Nanobody substitutions against a Haladaptatus PIN domain protein

The site on this PIN domain-containing protein from Haladaptatus posed a mixed chemical problem: a strand offering backbone hydrogen bonds lay beside helices bearing both hydrophobic and charged side chains. All structures and outcomes here were computed, and none was confirmed by experiment.

Target sequence: MPSYFFDTSALVKRYYDEQGTDVVDTIVEPAENNILITSLAVIETVSAFRRKQNRDSISRKEVDSLLAAFFDEALADFQIVPLDEQLFDYAFGLILEDNLRTFDSLQLSAARALATK

Starting nanobody: QVQLQESGGGLVQPGGSLRLSCAASGLSISGEFMSWYRQAPGKERELVATTIGDGGRTQYADSVKGRFTISRDNAKNTVSLQMNSLKPEDTAVYYCNLGVFPGGILAIYWGQGTQVTVSS

A model of the two together, with the target as the first chain:
Amino acid sequence: MPSYFFDTSALVKRYYDEQGTDVVDTIVEPAENNILITSLAVIETVSAFRRKQNRDSISRKEVDSLLAAFFDEALADFQIVPLDEQLFDYAFGLILEDNLRTFDSLQLSAARALATK
Amino acid sequence: QVQLQESGGGLVQPGGSLRLSCAASGLSISGEFMSWYRQAPGKERELVATTIGDGGRTQYADSVKGRFTISRDNAKNTVSLQMNSLKPEDTAVYYCNLGVFPGGILAIYWGQGTQVTVSS
Repeated sequence: MPSYFFDTSALVKRYYDEQGTDVVDTIVEPAENNILITSLAVIETVSAFRRKQNRDSISRKEVDSLLAAFFDEALADFQIVPLDEQLFDYAFGLILEDNLRTFDSLQLSAARALATK
Repeated sequence: QVQLQESGGGLVQPGGSLRLSCAASGLSISGEFMSWYRQAPGKERELVATTIGDGGRTQYADSVKGRFTISRDNAKNTVSLQMNSLKPEDTAVYYCNLGVFPGGILAIYWGQGTQVTVSS
């Protein structure tokens, strides 16, 4: 069964309709797909919705609603991968040697950590 | 629809060699992250080798360095693992793994696995 790690920008599209939401929904909605995020992505999602409020794109009431939808789905359906020393070691190598962006390196490192359990 | 199919496993004597192959369909492997993992009975799955992007960077588990070589053939859409100087400790099911980053999402695909048995 396929697994999908979301970074924060992709994850936000699930809850806040924008370009790419339809693609994200086609990945999240099938029950057979395993949806994974890092524990960092949880905190960053809160920050991302708050930034939308700061830019007057949404109200505080809307932020609260989006967060409720996110936490309801994440706690029920997503696997949240904690950050640990092994994950950081892998991520540092990917950034320094392969020039990956921070979240790509964390996602790939998290995938490797789960694959070795 | 993405599928990975491993082949090349089998029974071999210690000191022997095998070449595993992983054929991908439904997606080009060019520029993507391909890895081999293995899982011995009663043990956790471990990363064996990985090839990262187009630059030819490779990483190996310490236990296989100098004996195993990962390579890719983008024209045939395959990744291979050349396994030399095999030891009984290399006995495991070997899995091909593909990581793809479409639009901020890491999609991960697994093959079904191929058995490698190193025994006298």

Numbering is sequential along each chain and follows no antibody scheme. In the starting design, the binder's CDR3 loop paired with the backbone of target S3, F5 and D7, while CDR1, CDR2 and the framework met the stretch from target E97 to T116. Each mutant was made from the running best and compared with it.

1. The first mutant changed G to E at position 103 in CDR3, where glycine had grazed target A10. The substitution left the predicted interaction about the same and was not kept. Glutamate also only brushed A10, suggesting a position at the edge of the interface.

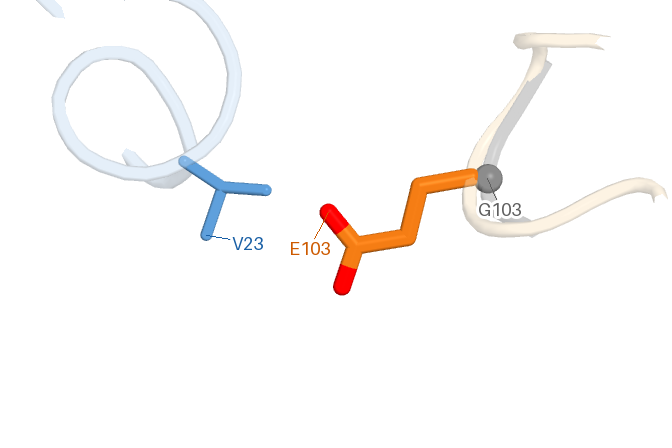
G to E at position 103 near target V23, with the old side chain gray, the new one orange and target residues blue. These views use one predicted model apiece and draw its polar contacts as dashes; the discussion ignores those that don't recur across predictions.

2. In CDR1, F to Y at position 33 altered a ring that had rested on target L100 and L108. With this substitution, predicted binding went up, and the mutant became the running best. Tyrosine kept both contacts, although binder Y37 lost target T116. Later models showed tyrosine hydrogen bonding to target D98, a possible reason for the gain.

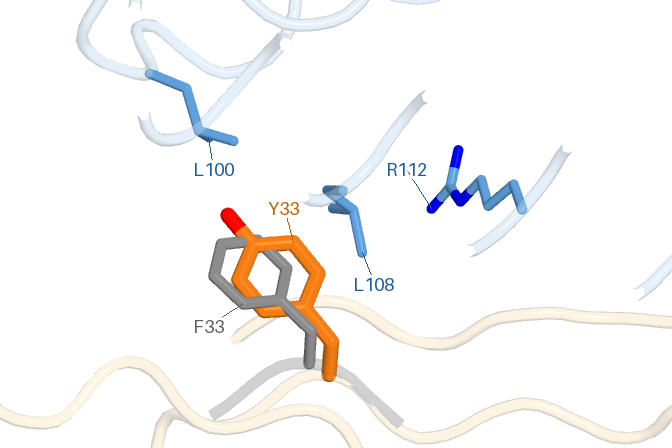
F to Y at position 33, with target L100, L108 and R112.

3. L to W at position 106 replaced a CDR3 leucine that had bonded to the backbone of target F5 and nestled against F5, Q107 and L108. In silico, affinity declined sharply relative to the running best. No reliable binding pose emerged, perhaps because the indole was too large for that space.

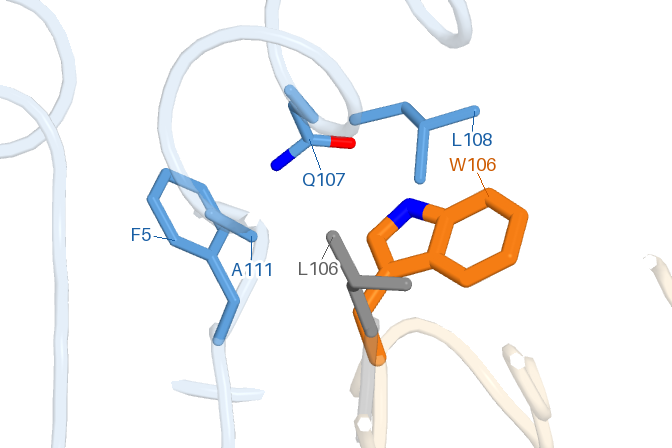
L to W at position 106, with target F5, Q107 and L108.

4. Y to E at position 33 removed the ring lying against target L100 and L108. This weakened the predicted interaction. Glutamate hydrogen bonded to target Y90 and still touched L108, but lost L100, so the new bond probably could not replace the ring's hydrophobic coverage.

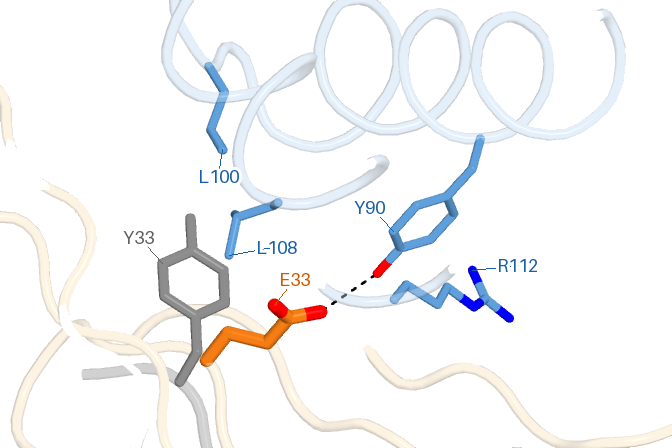
Y to E at position 33, with target Y90, L100 and L108.

5. L to T at position 106 put a smaller, polar residue where leucine had met target F5, Q107 and L108. Predicted binding went down. The mutant could not be placed with confidence; threonine may have filled too little of leucine's space.

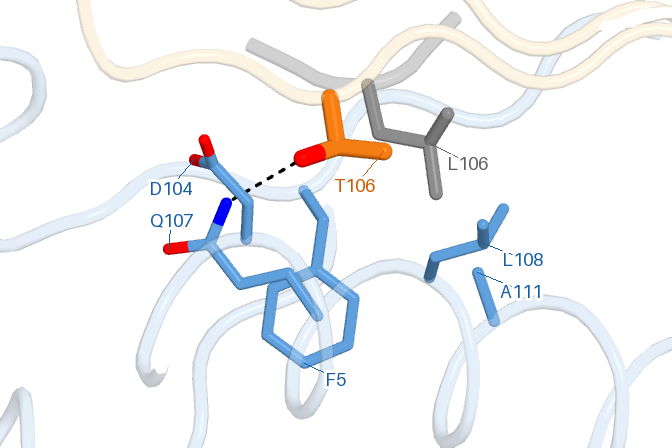
L to T at position 106, with target F5, Q107 and L108.

6. F to N at position 101 replaced a CDR3 ring that had leaned on target D104. Computed affinity fell below that of the running best. Asparagine only skimmed target Q107, binder L106 lost target L108, and binder R57 lost a salt bridge to target E97. The ring may have helped seat the loop.

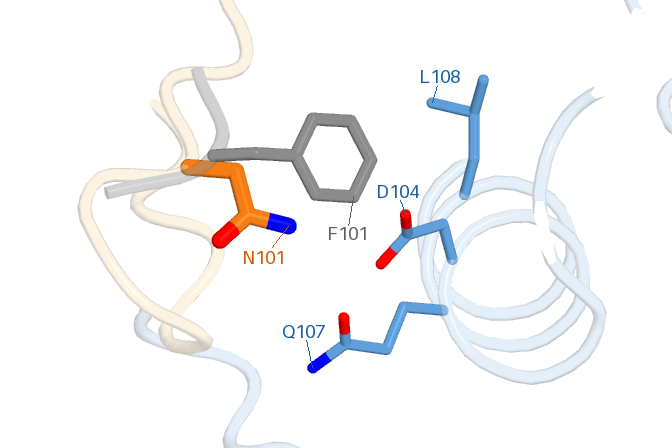
F to N at position 101, with target D104, Q107 and L108.

7. I to W at position 105 enlarged a CDR3 side chain that had touched target Y4, F6 and A10. The substitution strengthened the predicted interaction and was carried forward. Tryptophan kept F6 and A10, left Y4 and reached target V23 and I27. Binder Y37 regained target T116, while binder R57 stopped packing against target D98. The wider hydrophobic contact did not by itself establish the cause.

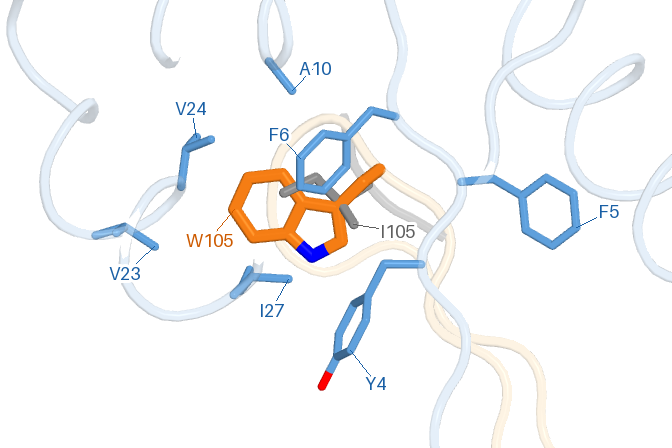
I to W at position 105, with target F6, A10, V23 and I27.

8. W to M at position 105 put a flexible chain where the indole had covered target F6, A10, V23 and I27. Predicted binding stayed about level, and tryptophan remained. Methionine touched only F6 and I27, suggesting that the other contacts were dispensable, although binder E44 also gained target K117.

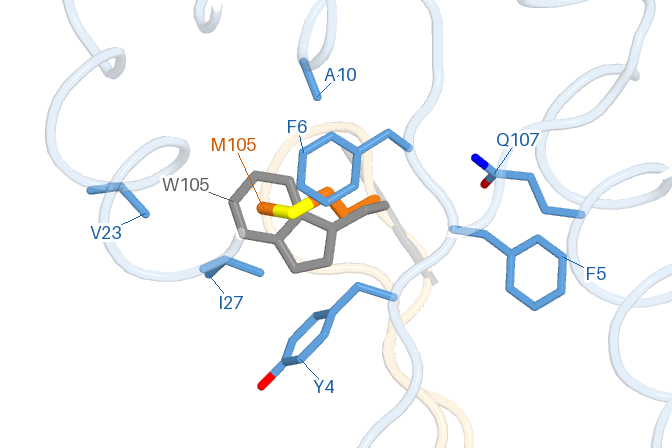
W to M at position 105, with target F6 and I27.

9. In CDR2, R to I at position 57 removed an arginine that had lain against target E97. Modelled affinity dropped far below that of the running best. Isoleucine touched target D98 instead, and probably suited this acidic pair poorly because it offered no positive charge.

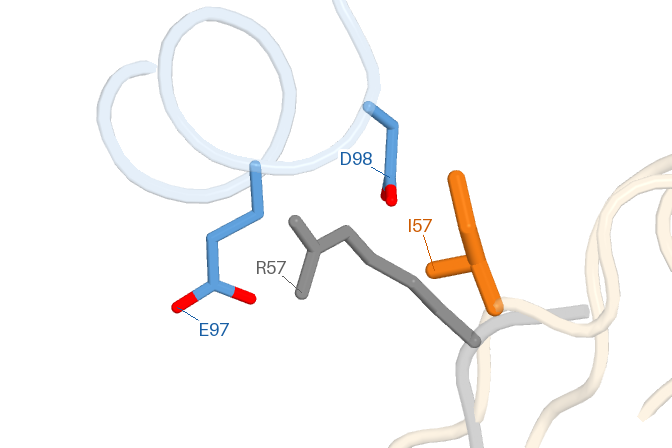
R to I at position 57, with target E97 and D98.

10. L to I at position 106 moved the branch point of the side chain contacting target F5, Q107 and L108. This greatly weakened the predicted interaction and left no dependable pose. Since both residues are hydrophobic and equal in size, leucine's shape probably mattered.

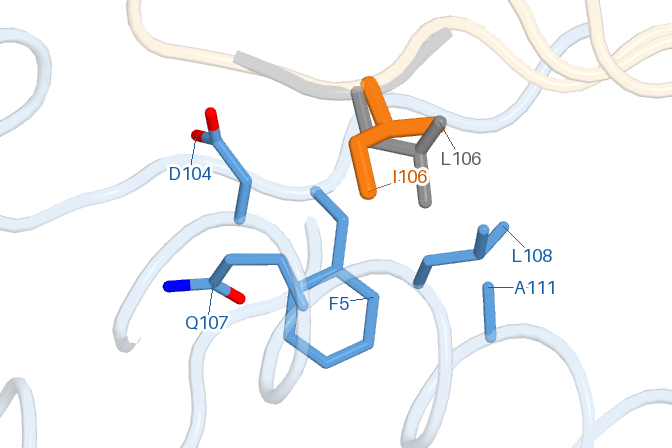
L to I at position 106, with target F5, Q107 and L108.

11. Y to P at position 33 replaced a tyrosine that had hydrogen bonded to target D98 and covered target L100 and L108. With proline, predicted binding went down steeply. The pose was uncertain; proline lacked both the aromatic ring and the hydroxyl, and may also have distorted the backbone.

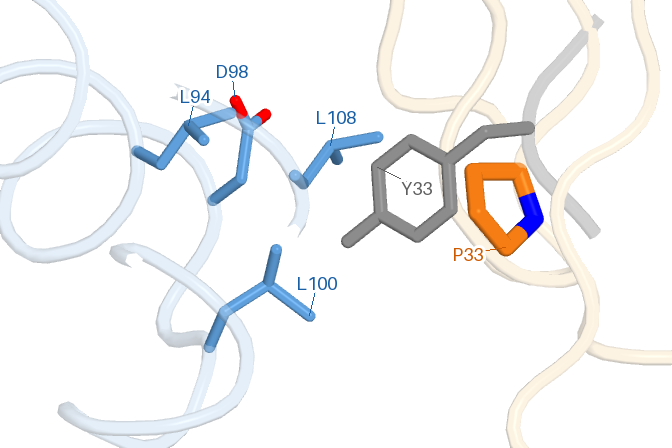
Y to P at position 33, with target D98, L100 and L108.

12. L to N at position 106 introduced an amide where leucine had fitted against target F5, Q107 and L108. In silico, affinity declined greatly, and leucine stayed. No trustworthy complex was obtained, but a short polar group plausibly matched neither the shape nor the chemistry of this spot.

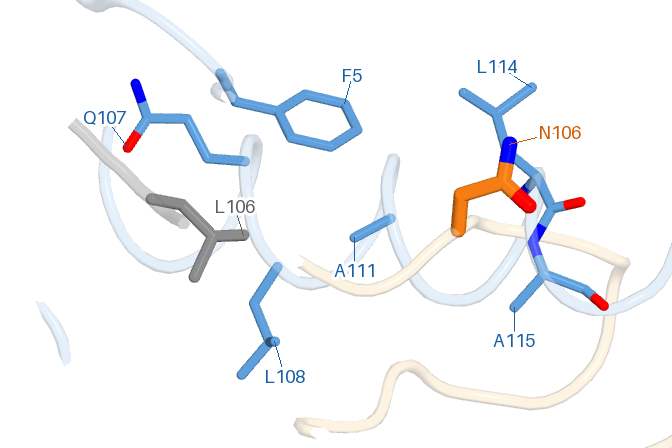
L to N at position 106, overlaid on the earlier pose, with target F5, Q107 and L108.

13. G to E at position 99 added a side chain to a CDR3 residue with no consistent target contact. It strengthened the predicted interaction and joined the running best. Glutamate met target L108 and formed a salt bridge with target R112, the likely source of the gain. Binder I108 traded contact with target F5 for S3, and binder Y37 lost target T116.

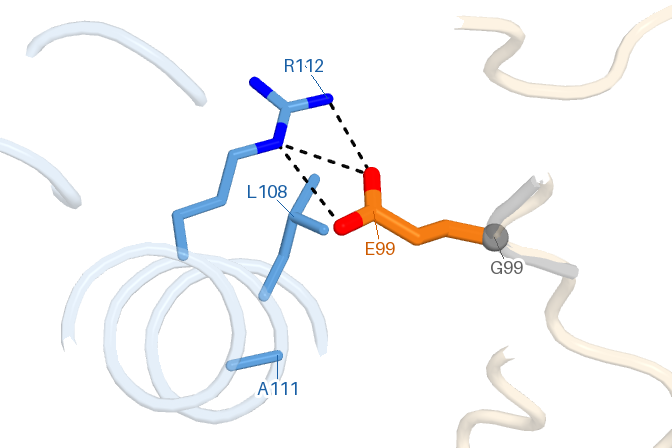
G to E at position 99, with target L108 and R112.

14. E to K at position 99 reversed the charge that had paired with target R112 beside L108. Predicted binding fell sharply. The mutant had no reliable pose, and repulsion from R112 was a likely cause.

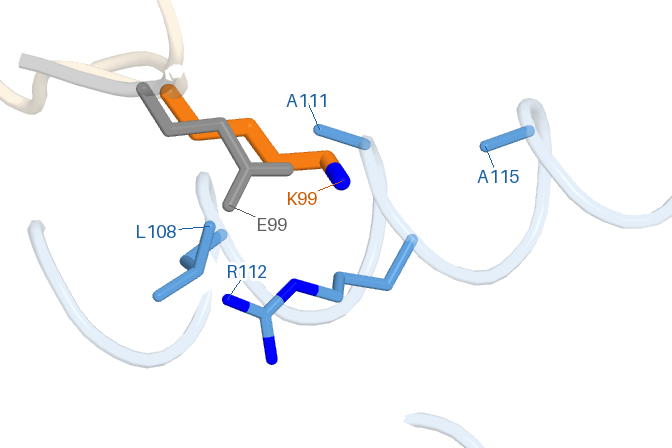
E to K at position 99, overlaid on the earlier pose, with target L108 and R112.

15. I to V at position 108 shortened a binder CDR3 residue that had touched target S3 and A111 and bonded to the S3 backbone. Computed affinity was on par with the running best, which kept isoleucine. Valine packed against target F5 instead and preserved the backbone bond, which perhaps mattered more than the missing carbon.

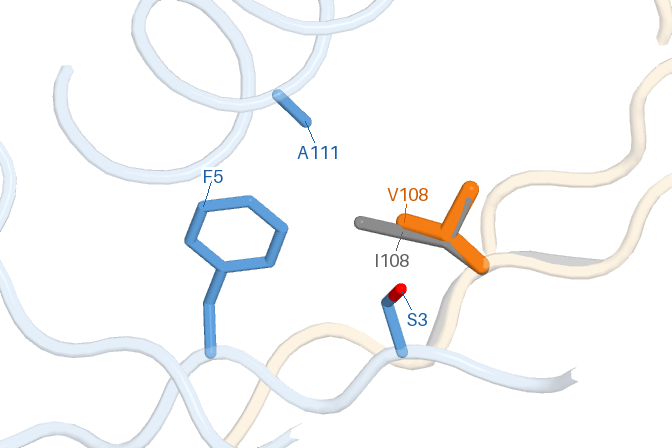
I to V at position 108, with target S3, F5 and A111.

16. W to G at position 105 deleted the side chain then resting on target F6, V23 and I27. The substitution strengthened the predicted interaction and was kept. Glycine only grazed target F5, D7 and Q107, but binder R45 gained a hydrogen bond to the backbone of target A115, and binder I108 regained F5. The loop may have settled differently; local contacts did not explain why both tryptophan and glycine had helped.

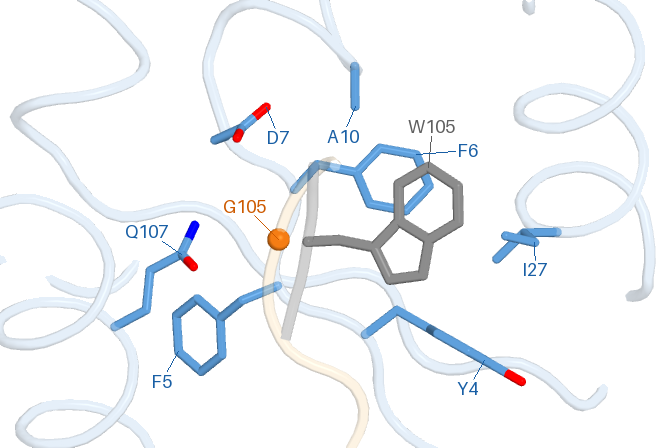
W to G at position 105, with target F5, F6, D7 and Q107.

17. G to H at position 105 placed a ring where glycine had lightly met target F5, D7 and Q107. Predicted binding went down by a large margin. Histidine lay against target Y4 and F6, while binder F101 lost target L100. Bulk alone seemed an unlikely cause, since tryptophan and methionine had been tolerated; polarity may have contributed.

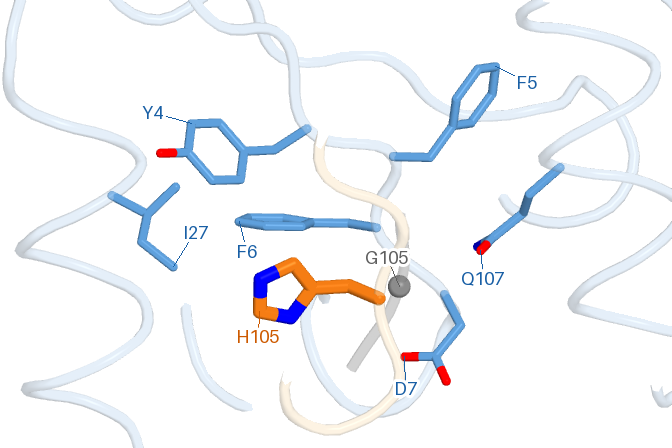
G to H at position 105, with target Y4 and F6.

18. T to E at position 50 changed a CDR2 residue that had hydrogen bonded to target R112. Modelled affinity roughly matched the running best, and threonine stayed. Glutamate formed a salt bridge with R112, perhaps adding little because binder E99 already paired with that charge.

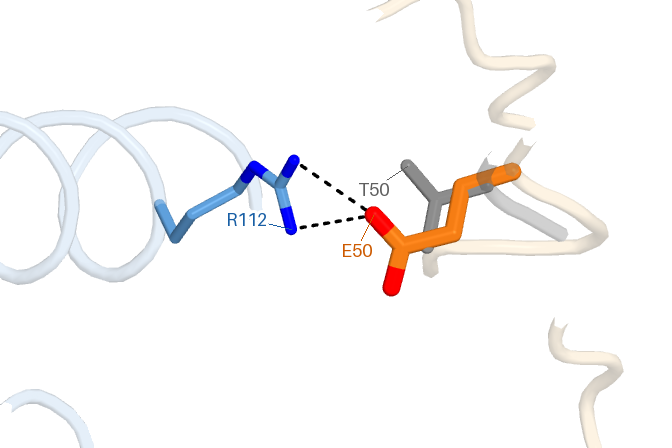
T to E at position 50, with target R112.

The best design overall was mutant 16, carrying F to Y at position 33, G to E at position 99 and, by way of tryptophan, I to G at position 105. Its predicted binding was far better than that of the starting design, and its interface was modelled with confidence.

Final nanobody: QVQLQESGGGLVQPGGSLRLSCAASGLSISGEYMSWYRQAPGKERELVATTIGDGGRTQYADSVKGRFTISRDNAKNTVSLQMNSLKPEDTAVYYCNLEVFPGGGLAIYWGQGTQVTVSS

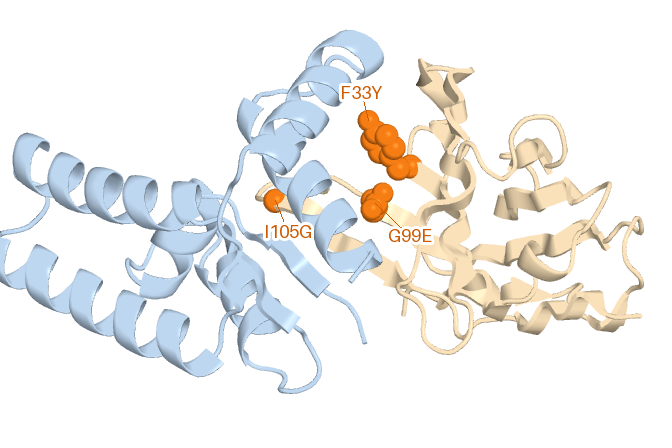
The final complex, with the target pale blue, the binder pale orange and side chains that differ from the start as orange spheres.

The predictions favored a CDR3 whose G104, L106 and I108 paired with the backbone of target D7, F5 and S3. Binder position 106 called for leucine over every alternative tried, even isoleucine. Aromatic rings were preferred at binder 33, ideally tyrosine between target D98, L100 and L108, and at binder 101 beside target D104. Complementary charges were also favored, with binder R57 facing target E97 and D98, and binder E99 facing target R112. Glycine did best at binder 105, while positions 50, 103 and 108 each tolerated the one substitution tried. The predictions argued against replacing L106, removing either aromatic ring, making position 57 hydrophobic, or placing lysine at 99 or histidine at 105.